# Fitting a helical minibinder to a phage protein

The site on this phage protein poses a problem of mixed chemistry. Oily side chains from its helices and loops lie beside acidic, basic and polar ones, so a binder has to cover nonpolar surface without stranding a charge. The target comes from the Terrabacteria group, and the sequence shown may be a single domain.

Target: MFEANGKKYELKFNLKRIEMIENAMGMPSMPELFKNRGMLSISSLKAYIAYALKEEDGDTFVKPKEGMEMADKLIEESGYLAVNEAVVTAIQRDCPFLFPAD

Starting binder: LFRQLVRQFGEERRDEIRRLRDAARAELDRVLDENPGASDAELDRAADASADRGAAGLSAFEQRFIYRRFFYHLLWRARQ

Folding the sequences together gives this model.
């Protein structure tokens, strides 16, 4: 949960948001995450944030351009490791079906 | 899932991965037994209830990553 402009935001994932992220990155999302043991490149991390930022109440996702700007600030203010862990945690929470069962 | 994580993190990490699985299972079972109607917020707090283990070969981040993979996987299975 973060605050910006007097509003509270959270990271929220589902299949639709993951698909949008993959289209924006031009590659599948999960292989990078698995290959690097949960550590994302800066460009990937920003894409995940930008498409997963949602106002805490309701179902209003932030527009991608604004989301990219917020992602920059989050990384600069909170640090890469904290932000990366928050994103990965949200993916694990919201999309357990994207992870291998066996 | 266990075998996948052992393949990914290495055979030498098998015992620590098993410990993390057992810890995640125990915590999920505890939360659901104490509060069968646990809210998403209560479950998320339980998923964050990891402690820094400092185990050789796995960073604190890696330990939390593995723990949460088991926790949320087991929760998803329980809800099906």
């Amino acid at each position: 949960m973060f605050e910006a402009n007097g509003k509270k935001y959270e990271l929220k994932f589902n299949l639709k948001r993951i698909e949008m992220i993959e289209n924006a990155m031009g590659m599948p999302s999960m292989p990078e995450l698995f290959k690097n043991r949960g550590m994302l490149s800066i460009s990937s991390l920003k894409a995940y944030i930008a498409y997963a930022l949602k106002e805490e109440d309701g179902d209003t996702f932030v527009k991608p351009k604004e989301g990219m700007e917020m992602a920059d600030k989050l990384i600069e203010e909170s640090g890469y490791l904290a932000v990366n862990e928050a994103v990965v945690t949200a993916i694990q929470r919201d999309c357990p079906f994207l992870f291998p069962a066996d | 899932l266990f075998r996948q994580l052992v393949r990914q993190f290495g055979e030498e990490r098998r015992d620590e991965i098993r410990r993390l699985r057992d810890a995640a299972r125990a915590e999920l079972d505890r939360v659901l037994d104490e509060n069968p109607g646990a809210s998403d917020a209560e479950l998320d707090r339980a998923a964050d209830a990891s402690a820094d283990r400092g185990a050789a070969g796995l960073s604190a981040f890696e330990q939390r990553f593995i723990y949460r993979r088991f926790f949320y996987h087991l929760l998803w299975r329980a809800r099906q």

This 80-residue minibinder meets the target mainly through its fourth helix, with help from its first. All structures and outcomes here are computed predictions, untested by experiment. Each mutant is built from and compared with the parent, meaning the best design so far.

## Q8A and R69P

The binder's Q8 hydrogen-bonds with target F34 and R37, while R69 rests against target Q92 and F99. If Q8A and R69P go in, is the modelled complex more or less stable?

Prediction: Much less stable. No reliable pose emerges. Proline lacks the backbone NH that a helix needs, so it may distort helix 4, though Q8A could also contribute.

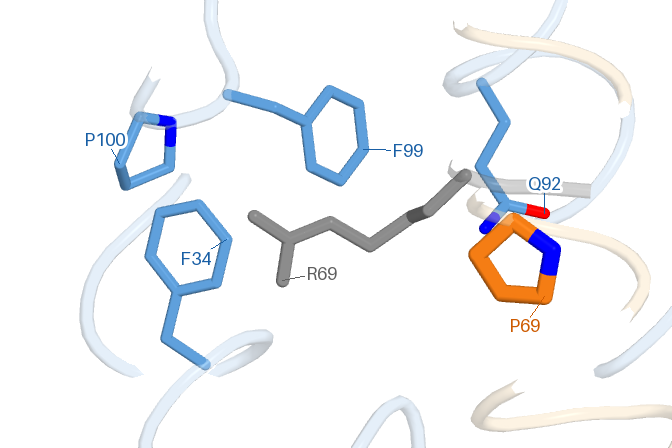
R69P overlaid on the parent's pose, with the old side chain gray, the new one orange, and target F34, Q92, F99 and P100 blue. Throughout, dashed lines are the polar contacts of just the one model drawn; the description keeps to bonds found in a majority of the models.

## R69P and H73N

Binder R69 lies against target Q92 and F99, and H73 against target A101. With R69P and H73N, is the binder predicted to become less sticky?

Prediction: Yes, far less sticky. The model cannot place it with confidence. Q8 is intact this time, which turns suspicion toward the proline.

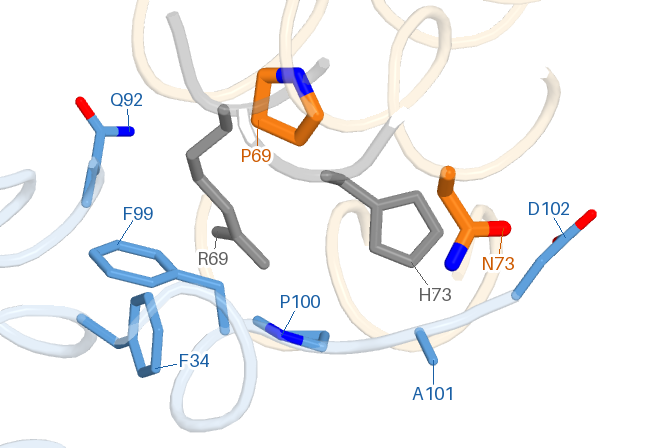
R69P and H73N near target F34, Q92, F99 and A101.

## R69P and L74Y

Binder L74 has no lasting target contact, unlike R69 with Q92 and F99. What do R69P and L74Y do to computed affinity?

Prediction: They lower it sharply. The pose is again uncertain, and the recurring proline is the simplest explanation.

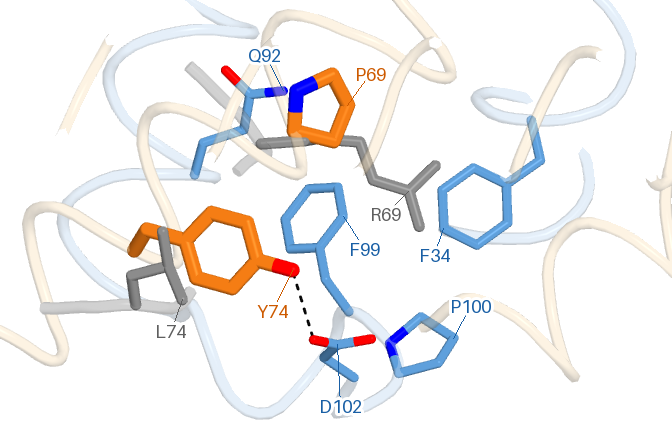
R69P and L74Y with target F34, Q92 and F99.

## E62D and R68V

Binder E62 forms a salt bridge with target R37. R68 forms one with target E85 and hydrogen-bonds to T89. What binding outcome is expected from E62D and R68V?

Prediction: Likely much impaired relative to the parent. No dependable pose remains. Aspartate has less reach than glutamate, and valine offers neither charge nor a side-chain hydrogen bond, so either swap could break a polar anchor.

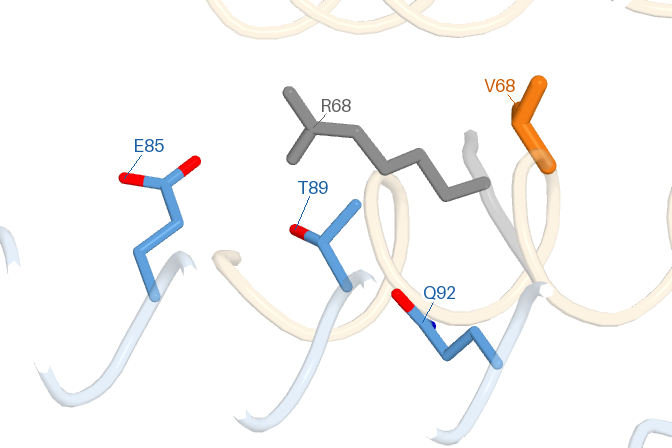
R68V overlaid on the parent's pose beside target E85, T89 and Q92.

## L1V and D44V

Binder L1 makes a backbone hydrogen bond with target A101, and D44 only grazes target R93. Do L1V and D44V enhance modelled binding?

Prediction: No, binding is about unaltered. V1 has a backbone hydrogen bond with target D102 instead, and V44 still grazes R93. Neither side chain seems decisive, and the parent stays.

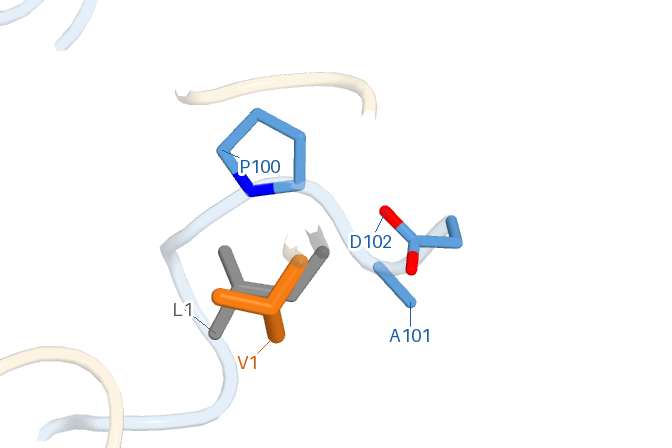
L1V beside target P100, A101 and D102.

## R18L and L74Y

Neither R18, in the binder's second helix, nor L74, in its fourth, touches the target consistently. With R18L and L74Y, is the modelled complex more or less stable?

Prediction: More stable. The new residues make no lasting target contact either, so contacts do not explain the gain. An effect on the binder's own fold is possible. Both swaps enter the parent.

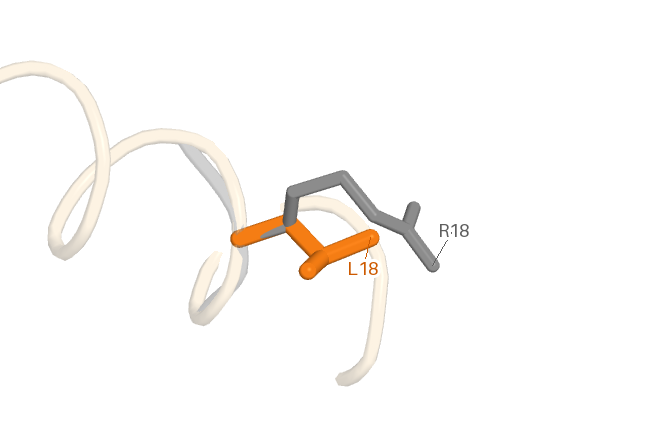
R18L, with no target residue near enough to draw.

## R69P and H73N on the updated parent

Binder R69 still meets target Q92 and F99, while H73 only brushes A101. Do R69P and H73N make this parent less sticky in the model?

Prediction: Yes, far less sticky. No trustworthy pose appears. L18 and Y74 apparently cannot offset the suspected damage to helix 4.

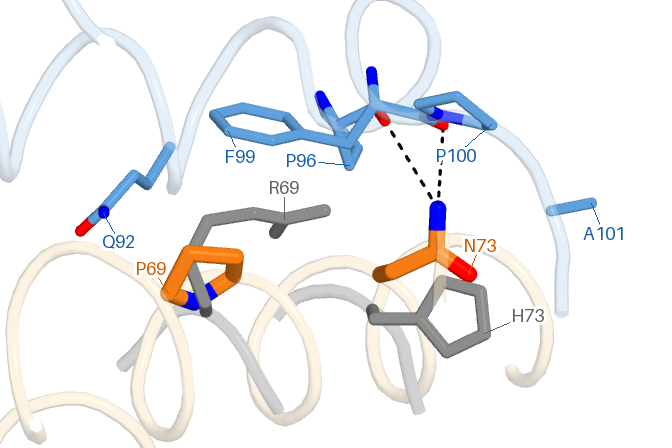
R69P and H73N with target Q92, P96, F99, P100 and A101.

## R69M and W76Y

Binder R69 contacts target Q92 and F99, and W76 covers target P96 and F97. What do R69M and W76Y do to predicted affinity?

Prediction: They raise it. M69 keeps Q92 and F99 and adds F34, while Y76 holds the same partners as tryptophan. Binder L1 and Q4 also gain contact with F34, and L1 a backbone hydrogen bond with P100, though Q8 loses its hydrogen bonds to F34 and R37.

Flexible, uncharged and comfortable in a helix, methionine plausibly suits the target's phenylalanines better than arginine does. Credit cannot be split between the swaps, and both are carried forward.

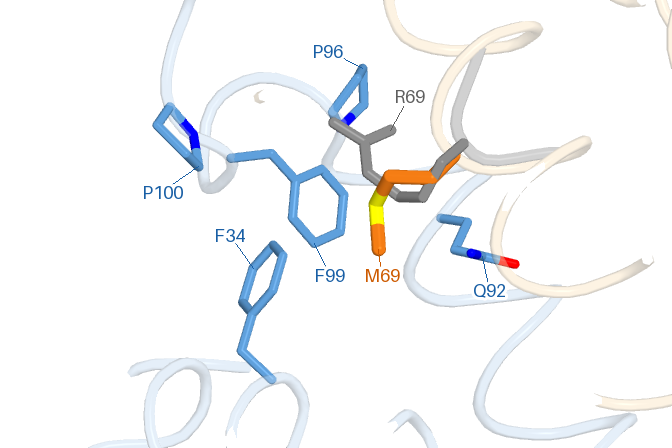
R69M among target F34, Q92, P96, F99 and P100.

## Q8A and M69P

Binder Q8 now leans on target F34, and M69 on F34, Q92 and F99. How are Q8A and M69P expected to change binding?

Prediction: It is likely much impaired. The binder has no reliable placement. Proline probably gives up methionine's reach as well as straining the helix.

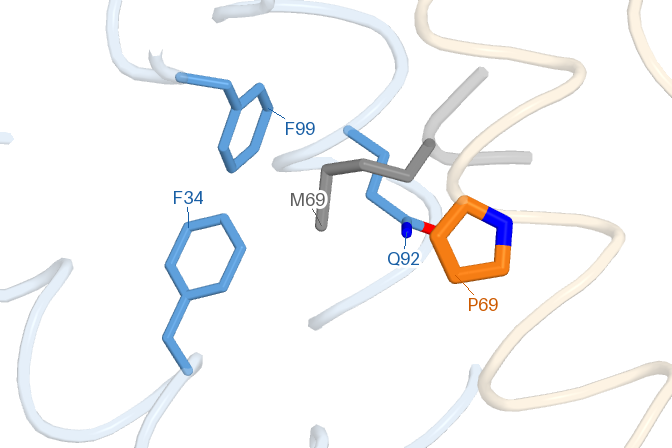
M69P overlaid on the parent's pose near target F34, Q92 and F99.

## F9Y and Y76Q

Binder F9 lies against target R37, and Y76 against target P96 and F97. Do F9Y and Y76Q enhance computed binding?

Prediction: No, they greatly reduce it. Both new residues keep those partners, and Q8 regains a hydrogen bond with R37. However, binder L1 loses F34 and its bond to P100, and F65 loses L33. Glutamine may cover P96 and F97 less well than an aromatic ring, but F9Y could share the blame.

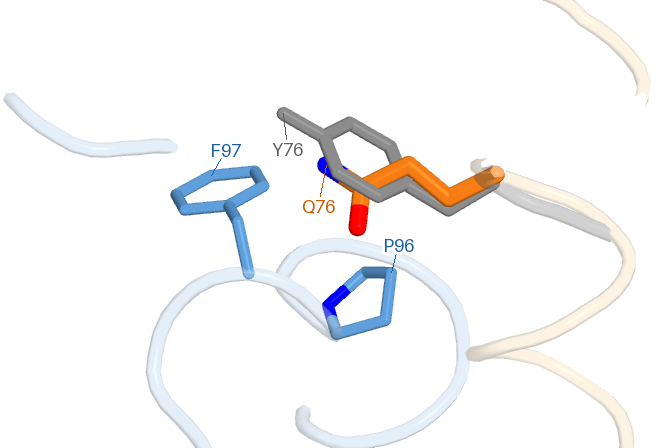
Y76Q beside target P96 and F97.

## M69P and H73N

Binder M69 touches target F34, Q92 and F99, while H73 skims P100, A101 and D102. With M69P and H73N, is the modelled complex more or less stable?

Prediction: Much less stable. The model settles on no convincing pose, consistent with proline disrupting the helix whichever residue it replaces at 69.

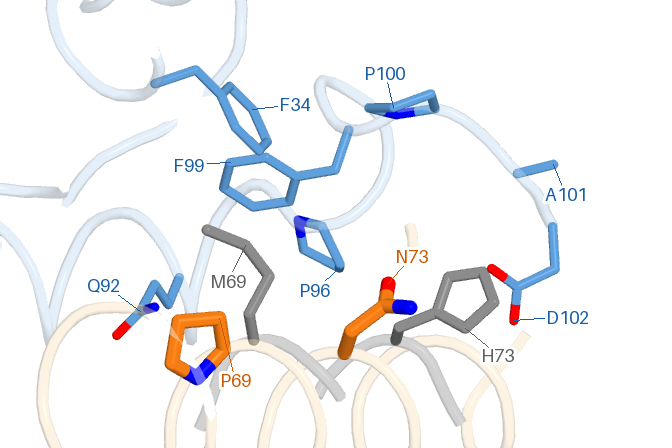
M69P and H73N overlaid on the parent's pose, with target F34, Q92, F99, P100 and A101.

## L5D and Y72H

Binder L5 sits against target F34, and Y72 against target Q92 and R93. Are L5D and Y72H predicted to make the binder less sticky?

Prediction: Yes, far less sticky. The pose becomes unreliable. Aspartate puts a charge beside an oily ring, and histidine offers less surface than tyrosine, so either could be responsible.

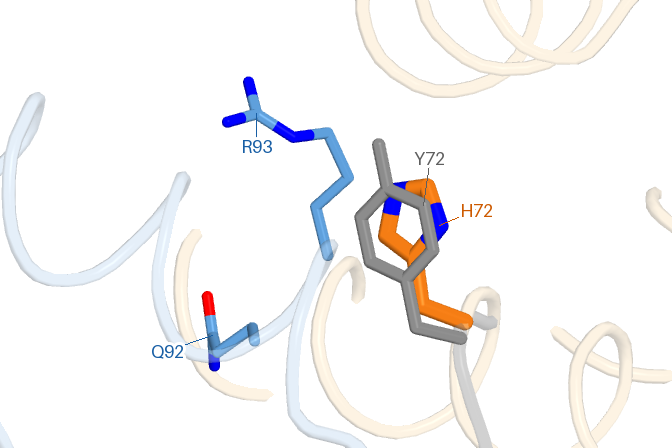
Y72H overlaid on the parent's pose beside target Q92 and R93.

## R64Y and F65I

Binder R64 forms a salt bridge with target E85. F65 nestles among target L33, R37, G38, V88 and Q92. What do R64Y and F65I do to computed affinity?

Prediction: They lower it sharply. No credible pose is found. Tyrosine cannot supply the positive charge, and branched isoleucine may fill the phenylalanine's space poorly. The two effects are not separated.

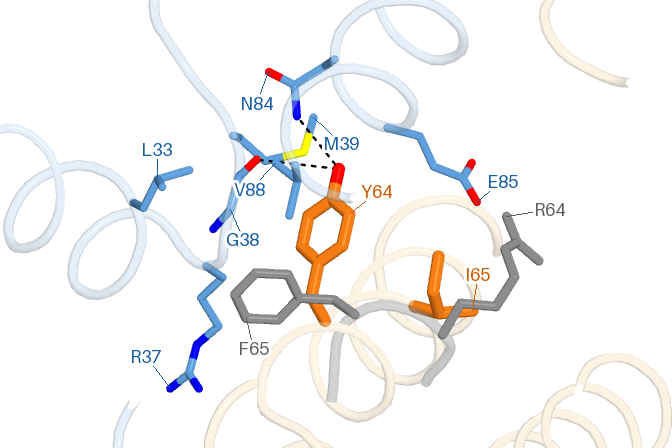
F65I and R64Y with target L33, R37, G38, E85 and V88.

## Q8V and R64H

Binder Q8 contacts target F34, and R64 pairs with target E85. What binding outcome is expected from Q8V and R64H?

Prediction: Likely much impaired relative to the parent. V8 keeps F34, but H64 offers E85 a hydrogen bond in place of the salt bridge, and the binder's acidic D48 now lies near E85. Binder F61 trades E85 for L81, F65 loses V88, and a backbone hydrogen bond with Q92 passes from F65 to M69. Losing the charge at 64 may unsettle this region, although valine's poor fit to helices could also matter.

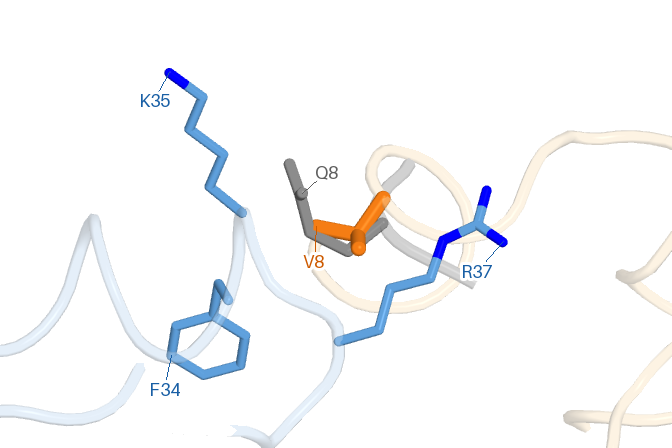
Q8V near target F34, K35 and R37.

## Q8A and H73N

Binder Q8 rests on target F34, while H73 skims P100, A101 and D102. Do Q8A and H73N enhance modelled binding?

Prediction: Yes, they enhance it. A8 only brushes F34 and R37, and N73 only brushes P96, F99 and P100. Binder R77 gains contact with A101, while L1 loses hydrogen bonds with P100 and D102, and R68 one with Q92.

These contacts do not clearly explain the gain, though smaller side chains may let their neighbours settle. Both swaps join the parent. Each previously appeared only with proline at 69, which strengthens the case against that proline.

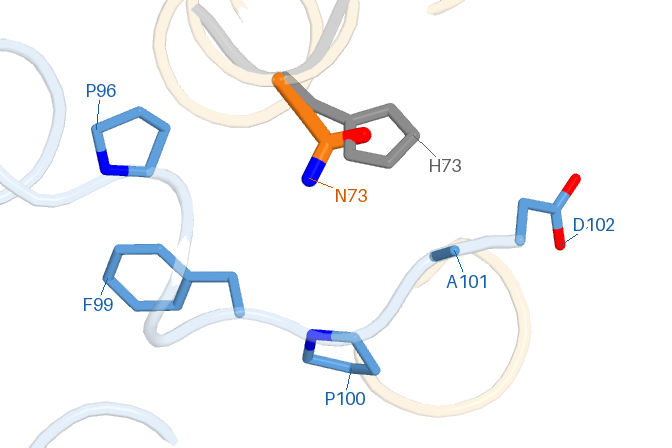
H73N beside target P96, F99, P100, A101 and D102.

## M69P and Y76W

Binder M69 contacts target Q92 and F99, and Y76 contacts P96 and F97. With M69P and Y76W, is the modelled complex more or less stable?

Prediction: Much less stable. There is no dependable pose. Tryptophan sat at 76 in earlier parents, so proline is the likelier cause.

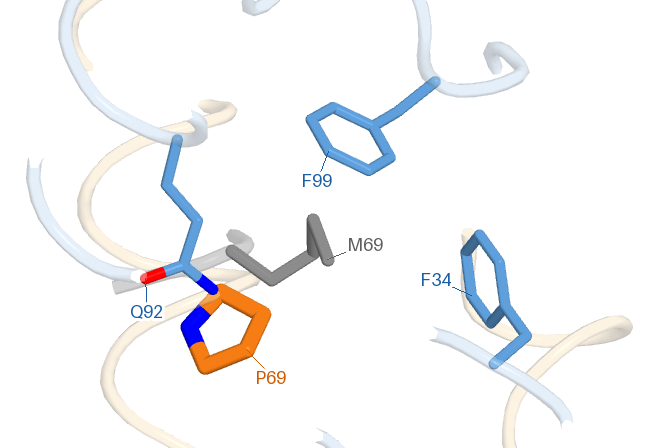
M69P overlaid on the parent's pose with target F34, Q92 and F99.

## Q63R and M69P

Binder Q63 has no lasting target contact, while M69 meets Q92 and F99. Are Q63R and M69P predicted to make the binder less sticky?

Prediction: Yes, far less sticky. As with every mutant carrying this proline, the pose is unreliable, so little can be learned about Q63R.

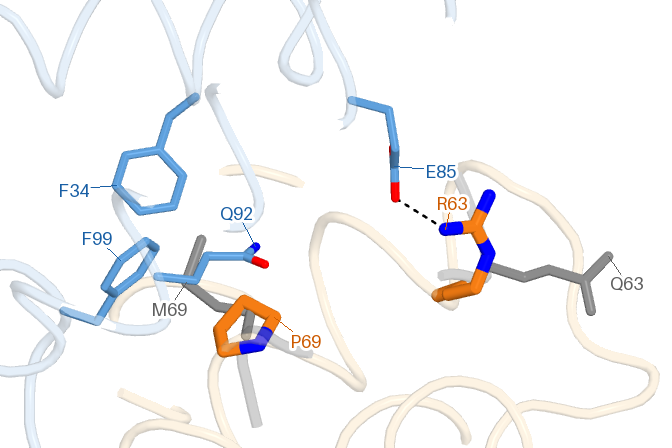
M69P and Q63R with target F34, E85, Q92 and F99.

## What this target wants

The best design carries Q8A, R18L, R69M, H73N, L74Y and W76Y. It is predicted to bind far better than the starting binder, with a confidently modelled interface.

Final binder: LFRQLVRAFGEERRDEILRLRDAARAELDRVLDENPGASDAELDRAADASADRGAAGLSAFEQRFIYRMFFYNYLYRARQ

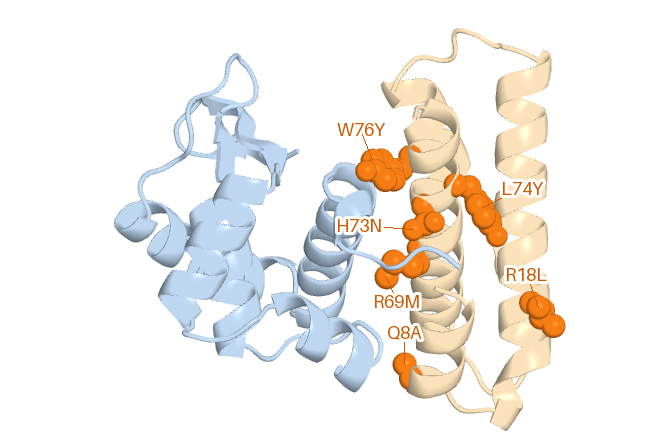
The final complex, with the target pale blue, the binder pale orange, and side chains changed from the start as orange spheres.

The predictions favor an unbroken fourth helix presenting large nonpolar side chains. Binder F61 covers target G38 and M39, and F65 sits among L33, G38, V88 and Q92. Flexible M69 reaches Q92 and F99, Y72 lies against Q92 and R93, and an aromatic ring at 76 covers P96 and F97. Near the binder's N-terminus, L1, Q4 and L5 gather around target F34, while F9 meets R37.

They also favor long, complementary charges: binder E62 for target R37, and binder R64 and R68 for target E85. Small residues suffice at 8 and 73, and L18 with Y74 helps without lasting target contact.

Because the swaps come in pairs, individual assignments remain inferences. The predictions argue most consistently against proline at 69. They also caution against shortening or neutralizing the salt-bridge partners, placing a charge at 5, or giving up the large rings at 65, 72 and 76.